User: The target is a type II toxin-antitoxin system HicA family toxin from Actinomycetes.

Target sequence: MVTEEPTRSVVRRLRKAGFARISTDGRHSKWAHPSGVWVAVPESHRMISPGVVRKINQTIQLSKDAMS

Starting nanobody, numbered sequentially along the chain: EVQLVESGGGLVQAGGSLRLFCAASGFTVSDYAVAWLRQAPGKRREWVATIMFTGFPMYADSVKDRFTISRDNAKNTVSLQMNSLKPEDTAIYFCARSNVSPYDPAATAKWYWGQGTQVTVSS

This is the structural model for those sequences.
């Protein structure tokens, strides 16, 4: 079961997976991987909702599959 | 039909510069992530640089600060400026497009490849 997480934990996970912050619009940041996959992260929030955490984890997995 | 045609490769001495070009047809370069990858003899293809649909560039650590990826939307081309070249940069360089777009952020990153252009850096 996926639970909410601190934003800093999610950001650290993205950085370790090779993602970079490529833009921000004040509410959300776009994080992209060299393979081209990307995900929006609501970095203005202290906690990231379980649904968004799940989507981020799925996108990280897609980036690993693209590089293999 | 999606096509990518690389050019600009050649022989250059260490410390020199080359500019590679990727002419794209069948798609608009600003709608997709476009990357340069390279393959040296006997090695696996390795990622070099990507320009995202937003224009944001990303680089492998081995080329950061020496290579610059850029895009010309009017000509529908992507280029790679390579400075301070080293013998270990010797490879066939491929231009590639992923399937990821602003409207499908987590699409499977399938690559369309060009034929490649040879870069040889002599010491």

Reply: All structures and outcomes here are computed predictions, plausible but unverified by measurement.

User: Can the binder mutant S101P/A106P be regarded as beneficial for engaging the target?

Reply: No, it is predicted to be inconsequential. P106 rests against target L62, which alanine only grazes. However, P101 loses serine's backbone hydrogen bond to target W38, and binder P105 stops packing on that residue. Gain and loss may cancel. The starting design remains the running best.

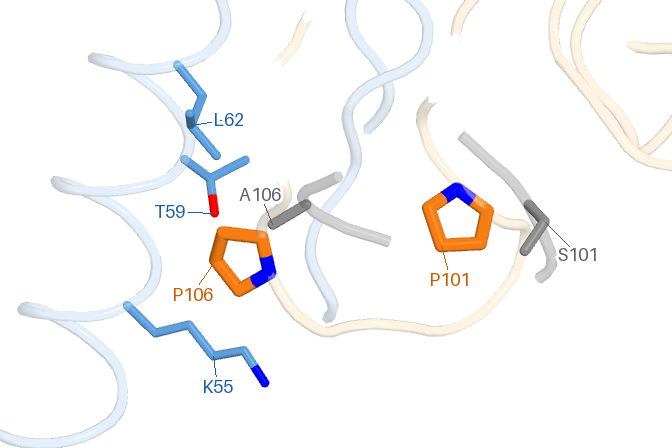
S101P/A106P near target K55, T59 and L62, with old side chains gray, new ones orange and target residues blue. Only one of the repeated predictions is pictured each time, with dashes for its possible hydrogen bonds; the text goes by what most predictions agree on, which may be fewer bonds.

User: Should T50M/W111N be considered a gain-of-binding mutant?

Reply: No, it is predicted to lose binding heavily. Binder T50 touches target P34 and hydrogen-bonds to its backbone, while binder W111 lies against target S35. Methionine lacks the hydroxyl and asparagine the broad ring, so either swap could loosen the hold on this loop. The mutant cannot be placed reliably, leaving its contacts unknown.

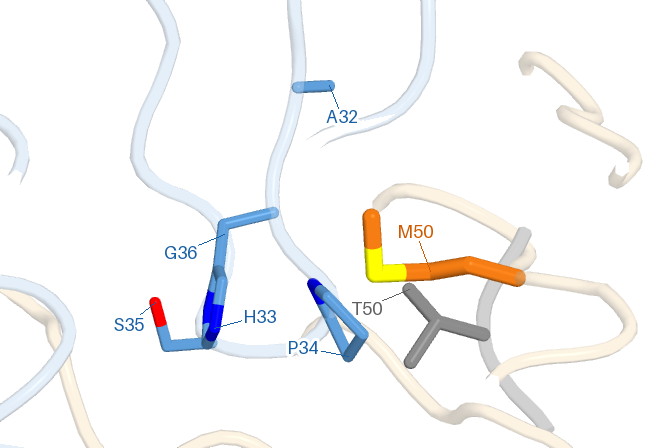
T50M beside target A32, H33, P34, S35 and G36.

User: Would you expect V100N/P105S to destabilise the complex?

Reply: No, the modelled complex is stabilised, and this becomes the running best. In CDR3, N100 meets target G36 and V37 as valine does. S105 stays against target W38 but loses the backbone hydrogen bond, while binder F53 gains contact with target K30. Polar side chains may suit this part of CDR3, though neither swap can be credited alone.

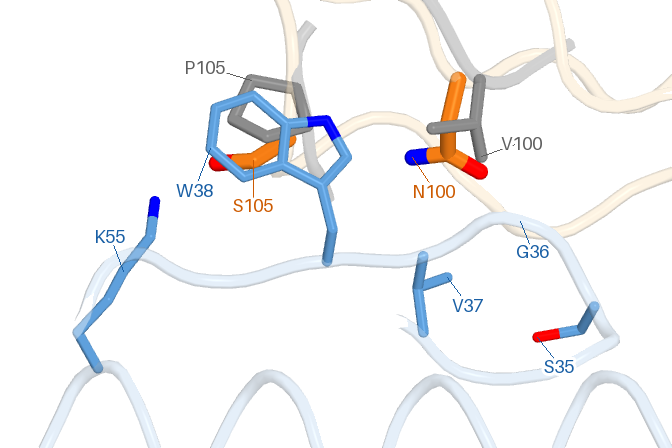
V100N/P105S with target S35, G36, V37, W38 and K55.

User: How does binding shift, if at all, with F56W/A109V?

Reply: Predicted binding shifts downward. Binder F56 touches target A20 and I22, whereas tryptophan keeps only I22. Binder V109 retains alanine's contact with target A66 and adds V37. A poorer fit on the target strand may outweigh that addition, but either swap could be responsible.

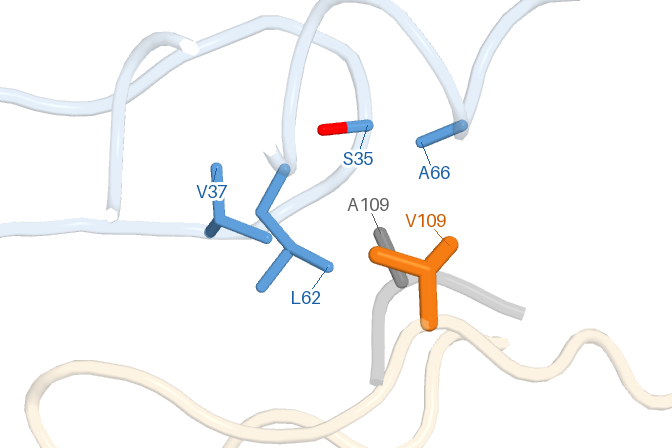
A109V among target S35, V37, L62 and A66.

User: Is A33S beneficial for engaging the target?

Reply: No, it is predicted to be detrimental. Alanine and serine at this CDR1 position both just brush target G36, and binder S105 even recovers the backbone hydrogen bond to target W38. The contacts do not explain the decline.

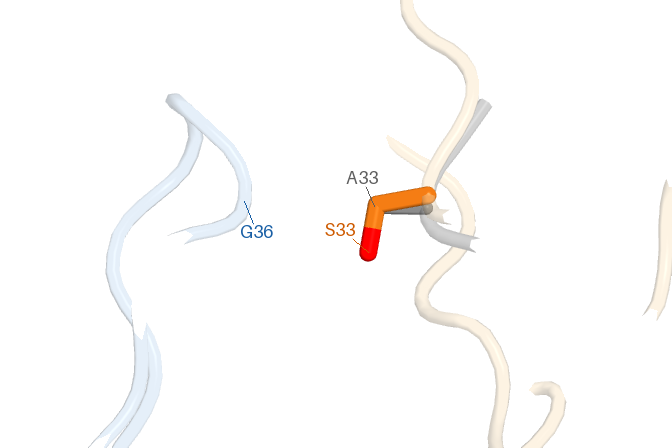
A33S beside target G36.

User: Does A33H count as a gain-of-binding mutant?

Reply: No, it loses a great deal of predicted binding. Where alanine sits at the edge of target G36, histidine yields no dependable bound arrangement. Together with the serine result, this suggests the position prefers a small, nonpolar side chain.

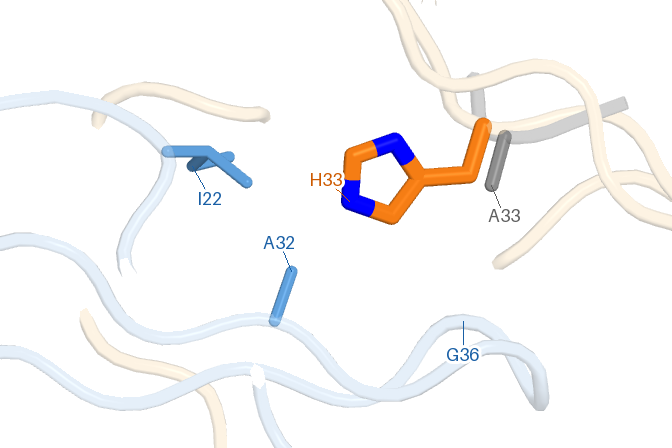
A33H with target I22, A32 and G36.

User: Would you expect S98H to destabilise the complex?

Reply: Yes, severe destabilisation is predicted. Binder S98, in CDR3, skims target S35 and G36, and with histidine the binder's placement becomes uncertain. There may be too little room for a ring beside this target loop.

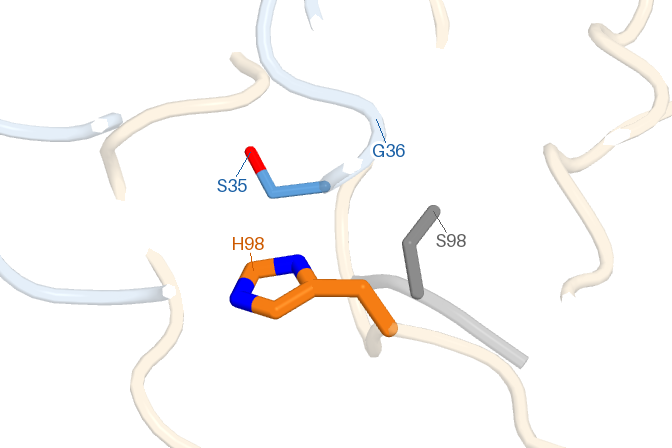
S98H, overlaid on the earlier design's pose, near target S35 and G36.

User: Can you tell me how binding shifts with M52F?

Reply: Predicted binding hardly shifts, so methionine stays. In CDR2, the ring keeps target I22 and A32 and trades G36 for H33 and P34. Binder F53 and T54 reach target I22, with T54 hydrogen-bonding to its backbone, but binder M58 lets go of target H33. The rearranged packing appears to be an even exchange.

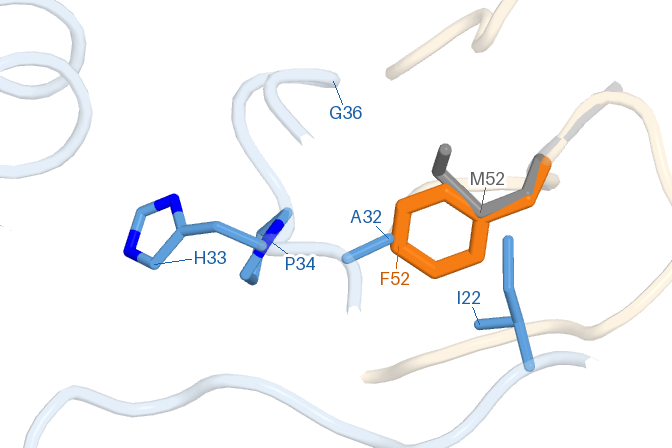
M52F with target I22, A32, H33, P34 and G36.

User: Can F56M/M58D be regarded as beneficial?

Reply: No, it is predicted to be highly detrimental, with no trustworthy bound structure. In the running best, binder F56 covers target A20 and I22, and binder M58 covers target A32, H33 and P34. Burying a charged aspartate on this largely nonpolar surface is probably costly, though losing the ring at 56 may also matter.

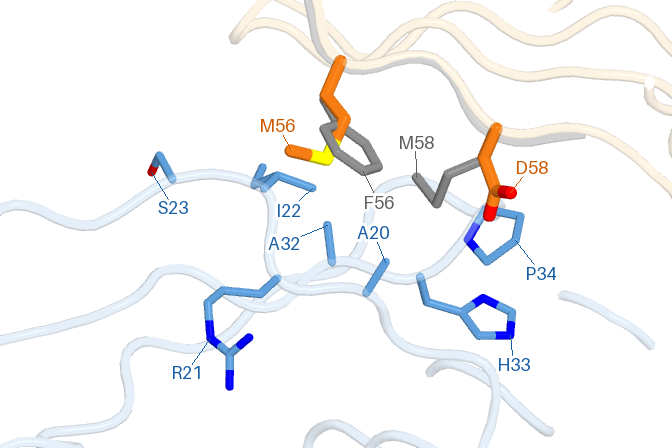
F56M/M58D, overlaid on the earlier design's pose, with target A20, I22, A32, H33 and P34.

User: Should M52S/S101M be considered a gain-of-binding mutant?

Reply: No, computed binding falls sharply, and the new contacts cannot be established. Serine is probably too short and polar to replace binder M52 against target I22, A32 and G36. Added bulk at binder 101 might also disturb its backbone hydrogen bond to target W38.

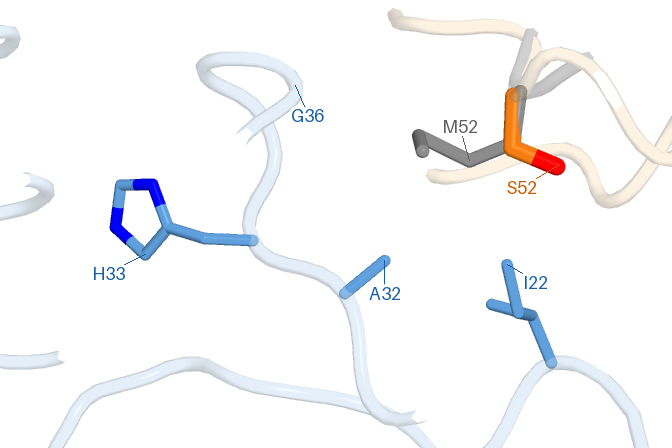
M52S, overlaid on the earlier design's pose, with target I22, A32, H33 and G36.

User: Would you expect M58F to destabilise the complex?

Reply: No, it is predicted to stabilise it, and joins V100N/P105S in the running best. Phenylalanine keeps methionine's contacts with target A32, H33 and P34 and extends to A20 and I22. Binder F53 and T54 also settle against target I22, and binder S105 hydrogen-bonds to target K55. The broad ring plausibly bridges nonpolar surface across the target's strands.

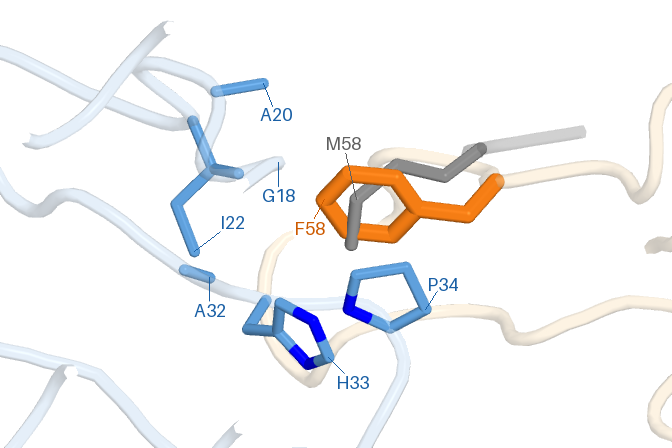
M58F with target G18, A20, I22, A32, H33 and P34.

User: How does binding shift, if at all, with P102R/D104S?

Reply: It shifts upward in the prediction, and both swaps enter the running best. These CDR3 positions only graze target W38 before and after, so contacts do not explain the gain. Altered loop flexibility or charge might contribute.

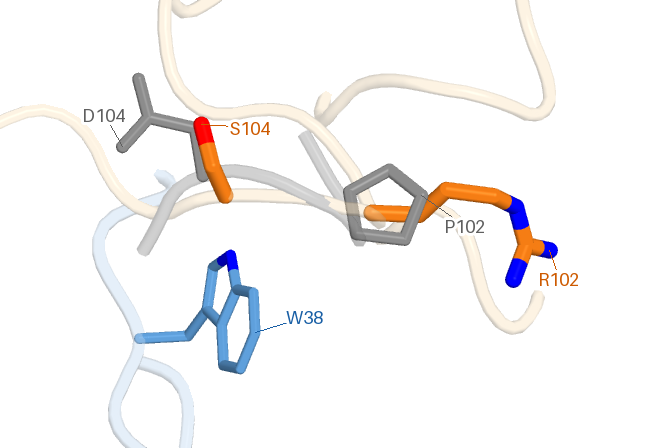
P102R/D104S near target W38.

User: Is the reversal F58M beneficial in this background?

Reply: No, it is predicted to be detrimental, so F58 stays. Methionine still meets target A32, H33 and P34 but gives up A20 and I22, and binder T54 also loses target I22. This supports the idea that the ring's wider coverage matters.

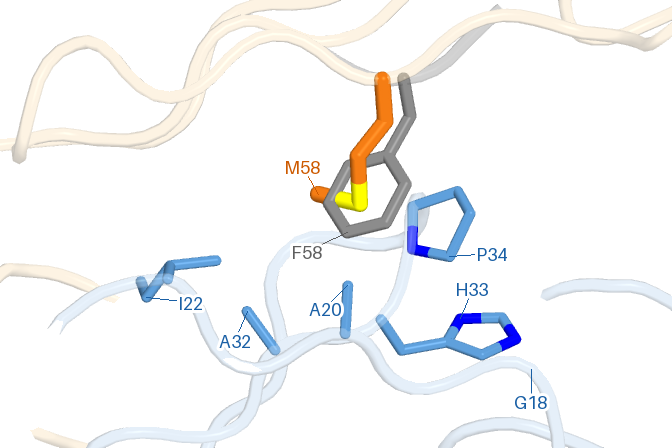
F58M with target G18, A20, I22, A32, H33 and P34.

User: Should T50F/M52L be considered a gain-of-binding mutant?

Reply: No, a large loss is predicted, and no convincing bound arrangement emerges. Phenylalanine removes the binder's T50 hydroxyl beside target P34 and may crowd that loop. Branched leucine may also fit target I22, A32 and G36 less well than methionine. Both mutants that enlarge position 50 fare badly, though neither isolates it.

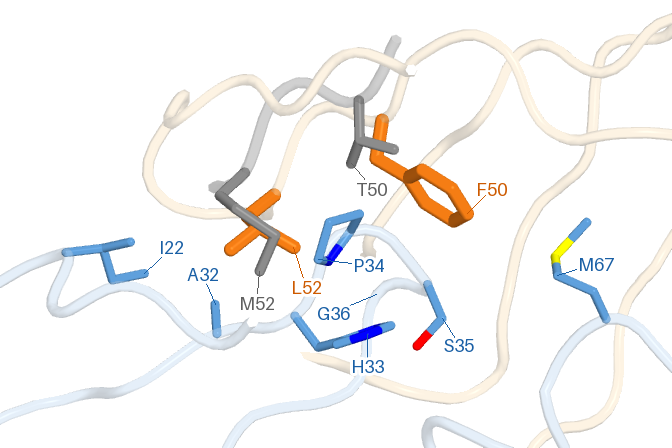
T50F/M52L with target I22, A32, P34, G36 and M67.

User: Would you expect F53W/S98I to destabilise the complex?

Reply: Yes, the modelled complex is greatly destabilised. Binder W53 keeps target I22 and W38 but loses K30, while binder I98 presses on target S35, which serine only skims. Binder M52, F58 and N100 lose target G36, A32 and V37, respectively. Bulk at 98 may push the surfaces apart, consistent with S98H, but the tryptophan could share the blame.

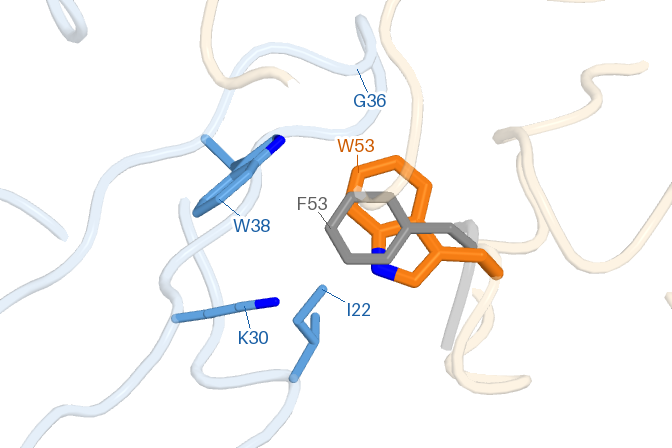
F53W with target I22, K30, G36 and W38.

User: Can you tell me how binding shifts with T54M?

Reply: Expected binding shifts downward. In CDR2, methionine keeps threonine's contact with target I22 and adds S23, so the contacts alone do not account for the drop. Ordering a long, flexible side chain may cost more than it returns.

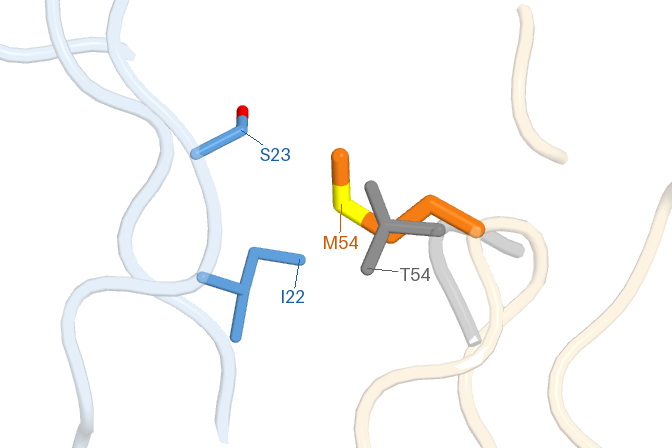
T54M beside target I22 and S23.

User: Which design is best overall?

Reply: The one carrying M58F/V100N/P102R/D104S/P105S. It is predicted to bind far better than the start, with a confidently modelled interface.

Final sequence: EVQLVESGGGLVQAGGSLRLFCAASGFTVSDYAVAWLRQAPGKRREWVATIMFTGFPFYADSVKDRFTISRDNAKNTVSLQMNSLKPEDTAIYFCARSNNSRYSSAATAKWYWGQGTQVTVSS

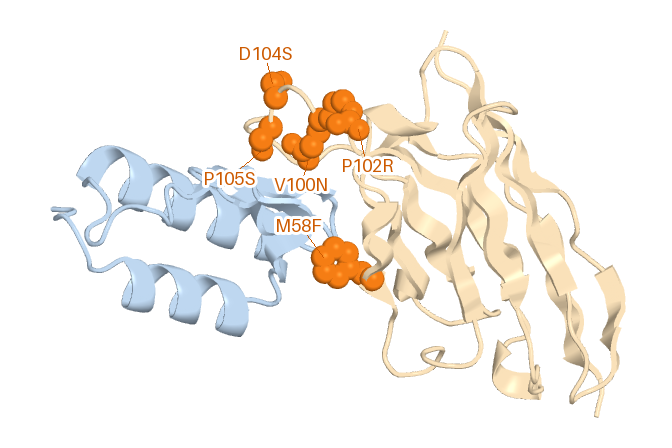
The whole final complex, with the target pale blue, the binder pale orange and side chains that differ from the start as orange spheres.

User: What does this target want from a binder?

Reply: The predictions favor nonpolar CDR2 packing across target A20, I22 and A32. Phenylalanine at binder 58 has the clearest support, accompanied by F53, F56, a compact T54, and methionine or phenylalanine at 52. Around the target's P34 and S35 loop, the best design retains binder W47, W111 and the hydrogen-bonding T50.

In CDR3, they favor N100 against target G36 and V37 together with S105 against target W38, plus R102 with S104, each supported only as a pair. Binder S101 keeps its backbone hydrogen bond to target W38, and binder A109 touches target A66.

They disfavor larger or polar residues at binder 33, bulk at 98 and methionine at 54. Paired swaps also caution against enlarging 50, shrinking 52, charging 58 or putting tryptophan at 53 or 56. Positions with little direct contact can still need small side chains, and an extra contact does not by itself improve predicted binding.